Reading a minibinder's interface with a bacterial thioesterase domain protein

The target was a bacterial protein containing a thioesterase domain. Its binding site lay across several beta strands, where hydrophobic side chains mixed with polar ones, and extended into an arginine-rich loop. No experimental measurements were used here, so all structures and binding effects are computational predictions.

The target sequence: MRVRELPHPCRSGISAHHSVSETTPMTDFEARDLTEGLNGFLGFRLIDWREGFARIAVDIEERHKNRQGGLHGGVTASLIDAATGFCGVYEPDPEKRRGNVTVSLNVNFVGRAKGSTLICTARVIRAGRRIYFAGAEVHDEHENLVASAEAVYAYVDRDAQRRPAS

The starting design, a 78-residue minibinder: SKLTPEELASVKAGLAHLQGVQPDASKAEKRKALKEVIAGQKSPAVKQLLQAAFDADYDPDEFVDLFIAALEWMIANQ

Here is the predicted structure of the unmutated complex.
């Protein structure tokens, strides 16, 4: 059984661009989910994706800001939706990987970003056969807490992922 | 903090209630306990989250464990 908890063979302690690419191949479906539509427009990038866990980041640019120069809360919420969605559908065999739809997303906006990068860390709290609970936090690169969240997702066939289950 | 003391107390009470459900309780008994936990929440956000999960998939045997895990997480992440 190849349940890997370590991100890399023998950690070096210096890791600028280590990603999920070596151990967790995205299919075209997941790659398009990050590069097209809203996620692609916002510039989200997958940093880490493993069993029950996802980390997604975005560099804050002018398109993310309101007219007063502050970060739009909707950007933070969209980042959370992406990360909590990804964390629940990790599967080493892409042919067995399932889709999901957001059922409920509670976001607590608790602070302001002081840096230039938002990082959402999301994890599955518990998964059932049809749904899972996830939790997430958003920090900037200075570890300032920007938001926390709780979410419920429903699993769906990947081809039907665009619509919530009724 | 994310929850007021009263809201946190209702989360803890819900956890204790579900932990008291016997593993061999009927599906009807488990469903009733889940509904009572939802109704007892003082946090509208927690209540809405649990209600949404309950409405999306209501296998009571699975959901007792799911709610226990969610409530434990909420307590630990205050």
């Amino acid at each position: 059984m190849r349940v890997r908890e370590l991100p890399h063979p023998c950690r070096s302690g210096i890791s600028a661009h280590h990603s999920v690419s070596e151990t967790t191949p995205m299919t075209d479906f997941e790659a398009r989910d990050l590069t097209e539509g809203l996620n692609g427009f916002l510039g989200f990038r997958l940093i880490d994706w493993r069993e029950g866990f996802a980390r997604i980041a975005v560099d804050i640019e002018e398109r993310h800001k309101n007219r007063q120069g502050g970060l739009h809360g909707g950007v933070t919420a969209s980042l959370i939706d992406a990360a909590t969605g990804f964390c629940g559908v990790y599967e080493p065999d892409p042919e067995k990987r399932r889709g999901n739809v957001t059922v409920s997303l509670n976001v607590n906006f608790v602070g302001r970003a002081k840096g230039s990068t938002l990082i959402c860390t999301a994890r599955v709290i518990r998964a059932g056969r049809r749904i899972y609970f996830a939790g997430a936090e958003v920090h900037d690169e200075h570890e300032n807490l920007v938001a926390s969240a709780e979410a419920v997702y429903a699993y769906v066939d990947r081809d039907a992922q665009r619509r919530p289950a009724s | 903090s994310k929850l007021t003391p009263e809201e946190l107390a209702s989360v803890k009470a819900g956890l204790a209630h579900l932990q008291g459900v016997q593993p061999d309780a009927s599906k009807a008994e488990k469903r009733k306990a889940l509904k009572e936990v939802i109704a007892g929440q003082k946090s509208p956000a927690v209540k809405q989250l649990l209600q949404a999960a309950f409405d999306a998939d209501y296998d009571p045997d699975e959901f007792v464990d799911l709610f226990i895990a969610a409530l434990e997480w909420m307590i630990a992440n205050q």

The binder met the site mainly through its third and fourth helices and the loop between them. These faced a hydrophobic patch formed by the target's I125, I131, F133 and V152, along with its charged R126, R129, R130 and E150. Each round made one change to the current lead, meaning the best design up to that point.

Round 1 changed F to I at position 67, in the binder's fourth helix, and predicted binding deteriorated. F67 had rested against the target's F133. The variant could not be placed on the target with confidence, so its contacts were unknown, but a smaller, branched side chain may have been a poor substitute for a ring in that spot. F67 stayed.

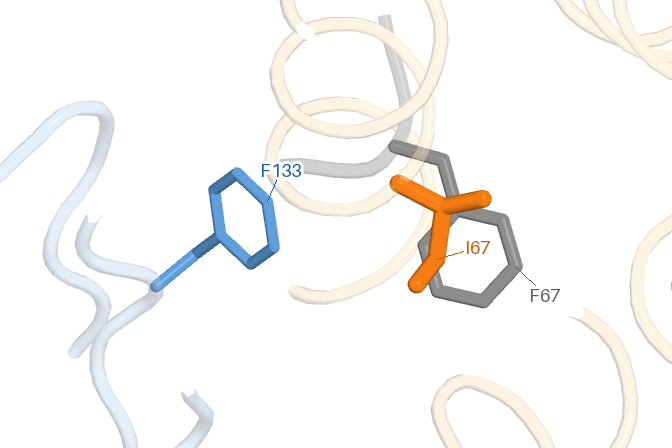
F to I at position 67 beside the target's F133, with the old side chain in gray, the new one in orange and the target residue in blue. Dashes in these pictures mark polar contacts in a single prediction; the discussion ignores those that don't recur across predictions.

Carrying W to M at position 73 in round 2, the binder was predicted to interact far more weakly than the current lead. W73, also in the fourth helix, had covered the target's I125, G135 and E150. Glycine leaves room on a strand's surface that a broad, flat ring can fill, and slender methionine probably could not do the same. No reliable bound arrangement emerged, and the change was dropped.

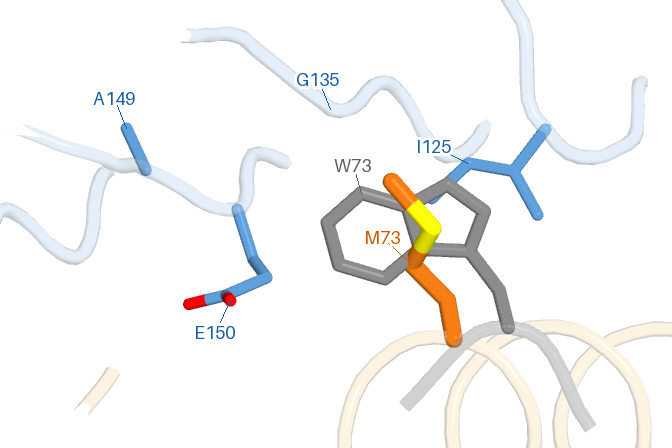
W to M at position 73, with the target's I125, G135, A149 and E150.

Round 3 put L to T at position 66 into the current lead and greatly loosened modelled binding. From the fourth helix, L66 had nestled against the target's R126, A127, G128 and I131, where the strands meet the loop. The variant's placement was uncertain. Threonine is shorter, more polar and less suited to a helix, any of which could have mattered, and leucine was kept.

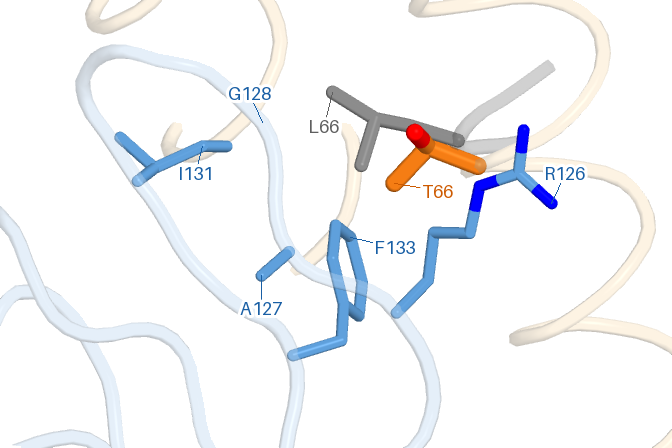
L to T at position 66, with the target's R126, A127, G128, I131 and F133.

When A to I at position 52 was applied in round 4, the hold on the target was expected to weaken sharply. A52, in the third helix, had only grazed the target's V103 and S104. A light contact can look like spare room, but the branched isoleucine may have crowded that strand. There was no trustworthy complex to confirm this, and alanine remained.

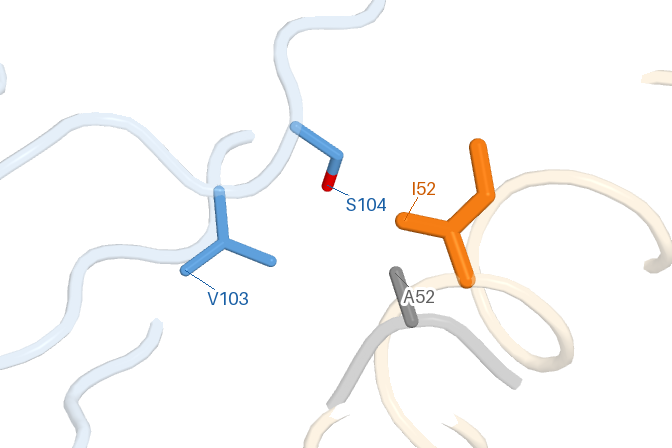
A to I at position 52, near the target's V103 and S104.

Round 5 tried L to M at position 49, and the prediction was weaker binding than the current lead's. L49 had reached from the third helix to the target's S104, F133, E150, A151 and V152. Methionine is similarly hydrophobic but unbranched and more flexible, which suggested that shape mattered here too. Its own contacts could not be established, and the change was set aside.

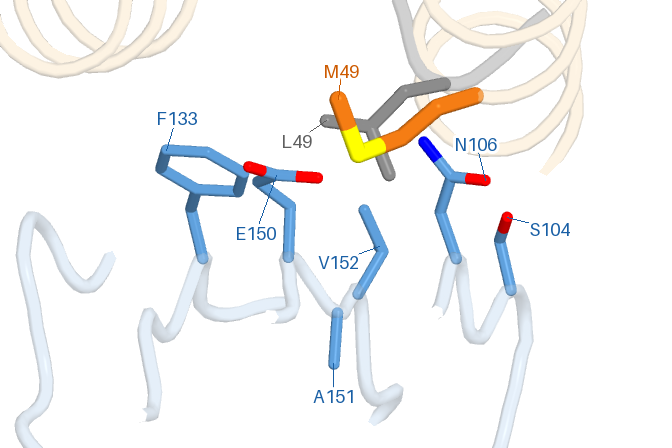
L to M at position 49, among the target's S104, N106, F133, E150, A151 and V152.

For the round 6 variant, D to W at position 57, computed binding deteriorated badly. D57 sat in the binder's connecting loop, against the target's R130 and I131. Tryptophan removed a negative charge next to an arginine-rich stretch and added considerable bulk. Without a dependable model of the complex, those possible causes could not be separated. D57 was retained.

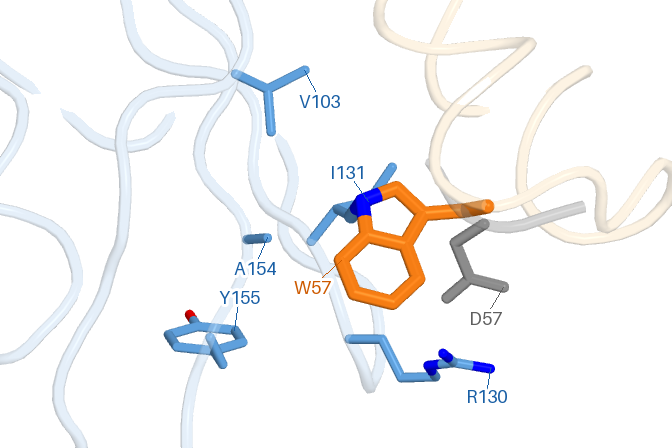
D to W at position 57, with the target's V103, R130, I131, A154 and Y155.

With A to Y at position 69 in round 7, the binder formed a much weaker predicted interaction than the current lead. A69 had let the fourth helix lie close to the target's R126. Where the tyrosine variant would sit was unclear, though a large ring at such close quarters may have pushed the helix away. The lead kept its alanine.

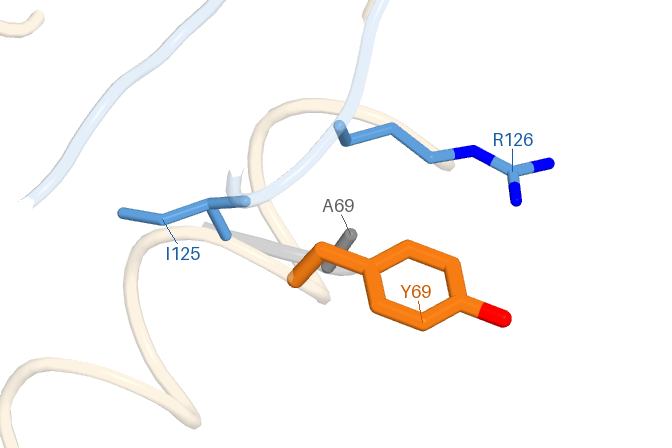
A to Y at position 69, beside the target's I125 and R126.

Introduced in round 8, D to K at position 57 loosened predicted binding by a wide margin. The aspartate beside the target's R130 and I131 gave way to a positive charge, and no convincing fit was found. Repulsion from the target's arginines was plausible. Since neutral tryptophan had also fared badly, however, the simpler inference was that this loop position favored a short, acidic residue. D57 stayed again.

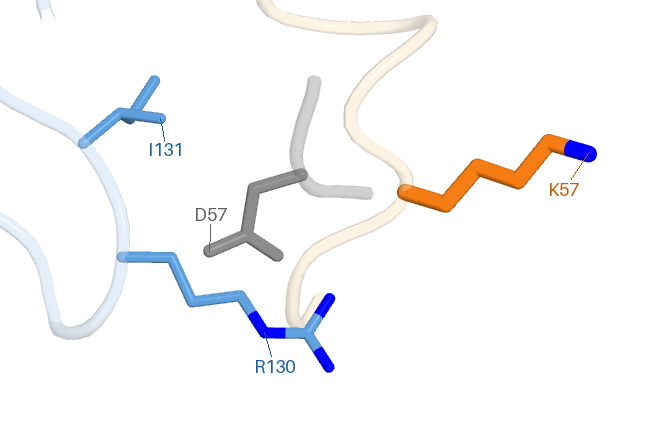
D to K at position 57, laid onto the earlier design's pose beside the target's R130 and I131.

When round 9 applied Y to D at position 58, binding was expected to strengthen greatly. Neither residue at this loop position touched the target consistently. Elsewhere, the binder's D57 lost contact with the target's I131, E62 stopped leaning on the target's R129, and D65 lost its salt bridge to the target's R126. The contacts therefore did not explain the gain, although extra negative charge near the target's arginines might have helped. This variant became the current lead.

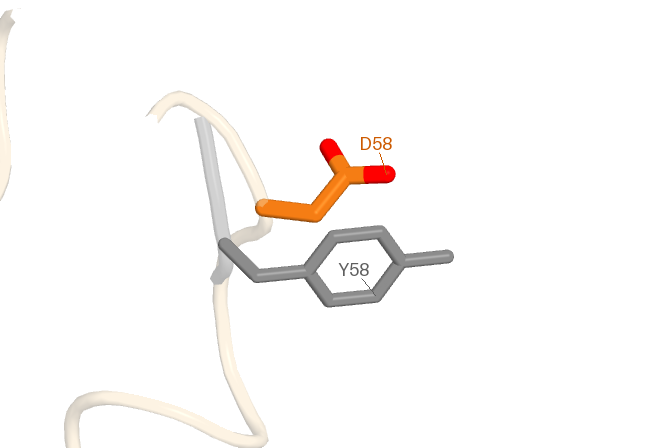
Y to D at position 58, with no target residue close enough to be drawn.

Round 10 tested L to E at position 66, and the computed verdict was far weaker binding. In the current lead, L66 lay against the target's R126, A127, G128, I131 and F133. The glutamate variant had no well-defined placement and was discarded. Together with the threonine result, this suggested that the position needed a hydrophobic side chain, even with an arginine nearby.

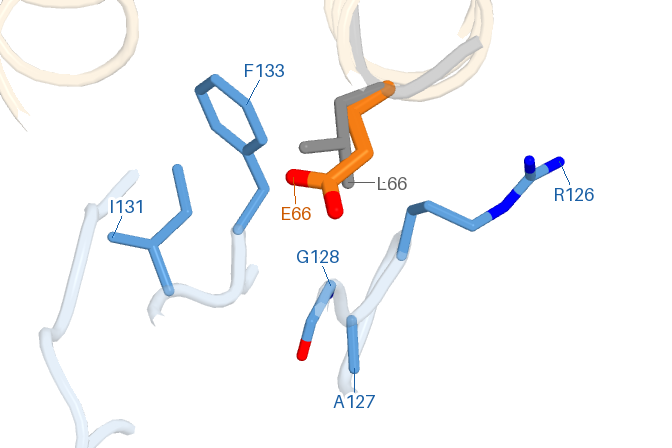
L to E at position 66, laid onto the earlier design's pose with the target's R126, A127, G128, I131 and F133.

For A to L at position 52, in round 11, predicted binding fell steeply. A52 had still just brushed the target's V103 and S104, and the leucine's contacts could not be read reliably. Leucine suits a helix better than isoleucine does, so their shared outcome pointed toward size as the problem. Alanine was carried forward.

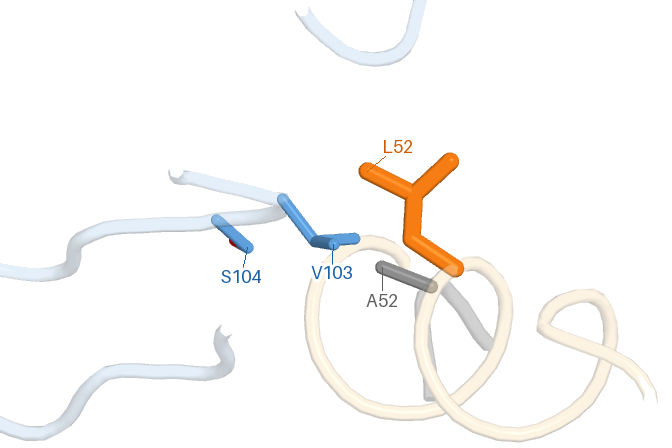
A to L at position 52, near the target's V103 and S104.

Carrying F to L at position 63 in round 12, the binder formed a far stronger modelled interaction than the current lead. F63, in the fourth helix, had pressed against the target's I131, whereas leucine only skimmed it. The binder's D57, E62 and W73 gained contacts with the target's I131, R129 and F133 respectively, while the binder's L50, A53 and F67 lost theirs with F133. The smaller side chain may have let the helices and loop settle more favorably. L63 joined D58 in the lead.

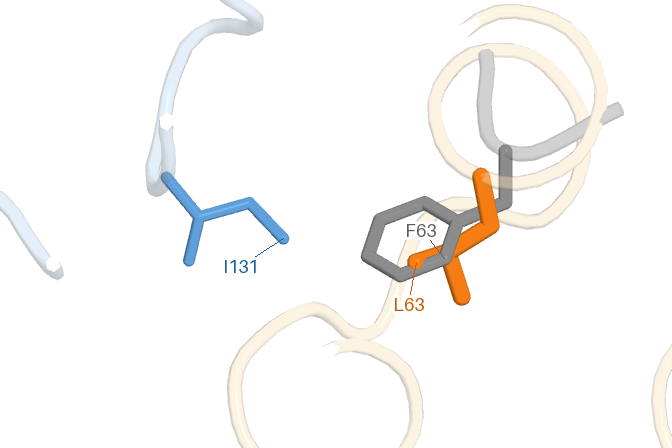
F to L at position 63, beside the target's I131.

Built into the current lead in round 13, A to F at position 70 tightened predicted binding. From the fourth helix, alanine had reached only the target's F133, while phenylalanine also reached I125 and E150, probably covering the hydrophobic patch more fully. The binder's A45 gained contact with the target's N106, and E62 gained a hydrogen bond to the backbone of the target's R130. The target's F133 regained the binder's A53 as a partner but lost L49 and W73. The change was kept.

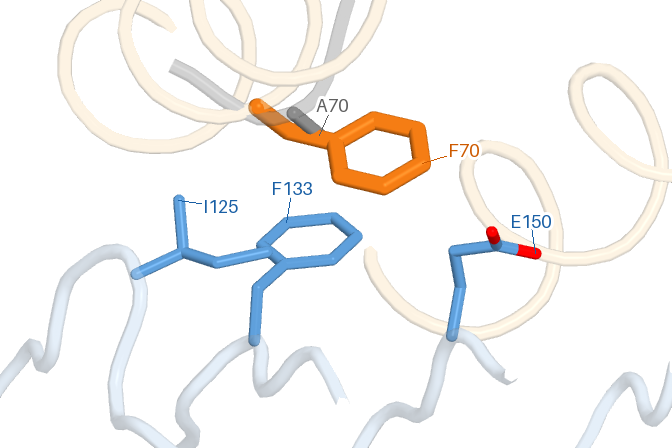
A to F at position 70, with the target's I125, F133 and E150.

When M to N at position 74 was applied in round 14, binding was expected to persist about unchanged. M74, late in the fourth helix, had rested on the target's E150, and the shorter, polar asparagine made no lasting contact. The methionine's contact apparently contributed little, and the current lead stood.

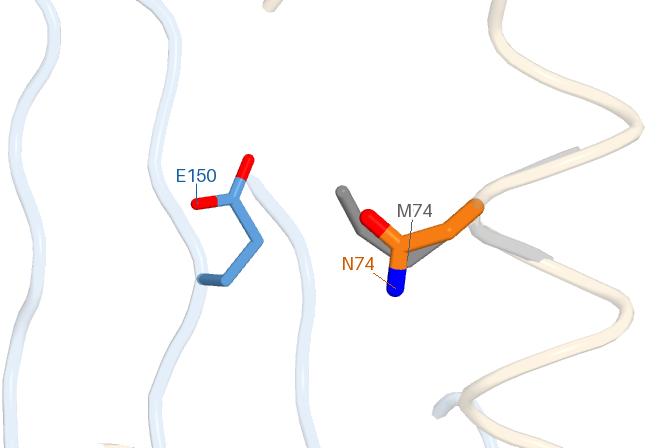
M to N at position 74, near the target's E150.

Round 15 tried M to Q at position 74, and predicted binding was roughly level with the current lead. Glutamine kept only a faint touch on the target's E150, and the binder's A45 lost contact with the target's N106. Both polar replacements had thus been tolerated without offering an advantage, so methionine stayed.

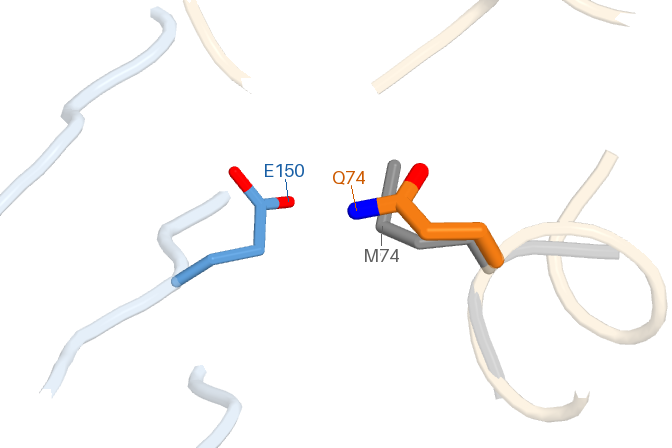
M to Q at position 74, near the target's E150.

For the round 16 variant, Q to Y at position 48, computed binding remained about the same. Q48, in the third helix, had made a hydrogen bond to the target's S104, which tyrosine merely grazed. The binder's L50 gained contact with the target's F133, while A45 parted from the target's N106. These shifts may have offset one another, and the change was not adopted.

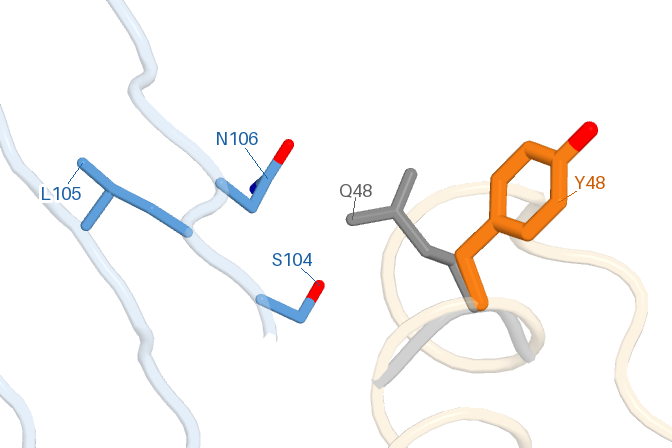
Q to Y at position 48, with the target's S104, L105 and N106.

With Q to M at position 41 in round 17, the binder's predicted interaction roughly matched that of the current lead. Neither side chain at this loop position engaged the target steadily, which probably explained the indifference. The binder's E62 lost a salt bridge to the target's R129 at no clear cost, and the lead kept Q41.

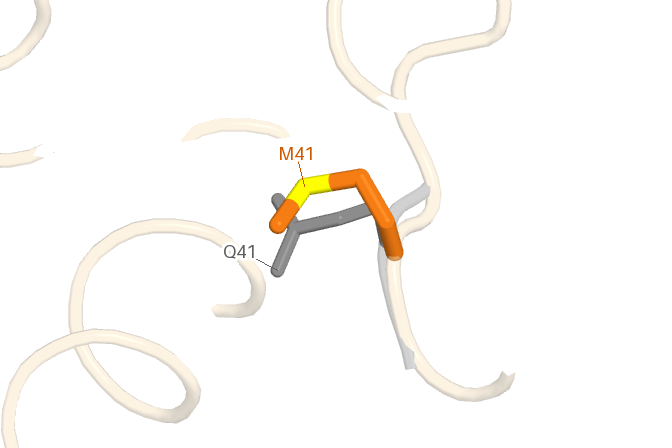
Q to M at position 41, with no target residue close enough to be drawn.

The best design in the series was the one from round 13, combining Y to D at position 58, F to L at position 63 and A to F at position 70. It was predicted to bind far better than the start, and its interface was modelled with confidence.

Its sequence: SKLTPEELASVKAGLAHLQGVQPDASKAEKRKALKEVIAGQKSPAVKQLLQAAFDADDDPDELVDLFIAFLEWMIANQ

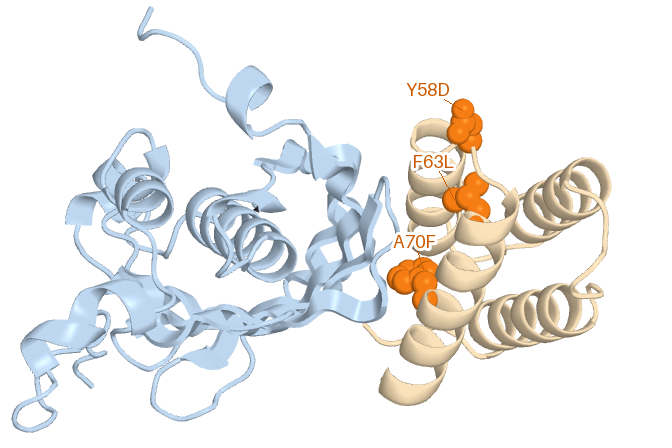
The whole final complex, with the target in pale blue, the binder in pale orange and the side chains that differ from the start as orange spheres.

Against this target, the predictions favored well-fitted hydrophobic side chains across the strands. On the binder, that meant leucine at 49 against the target's A151 and V152, leucine at 66 against its I131 and F133, phenylalanine at 70 over its I125 and F133, and tryptophan at 73 above its G135. Phenylalanine was preferred to isoleucine at binder position 67, at least in the starting design. Facing the target's arginines, the favored design was acidic, with D57 beside the target's R130, D59 and E62 forming salt bridges to its R129, and D65 forming one to its R126. Aspartate was also preferred at binder position 58, despite making no steady contact.

The predictions argued against adding bulk everywhere, since binder positions 52 and 69 did best as alanine and 63 did better as leucine than as phenylalanine. They also disfavored polar residues at 66, methionine at 49 or 73, and tryptophan or lysine at 57. Positions 41, 48 and 74 tolerated the replacements tried, but none of those brought a predicted gain in binding.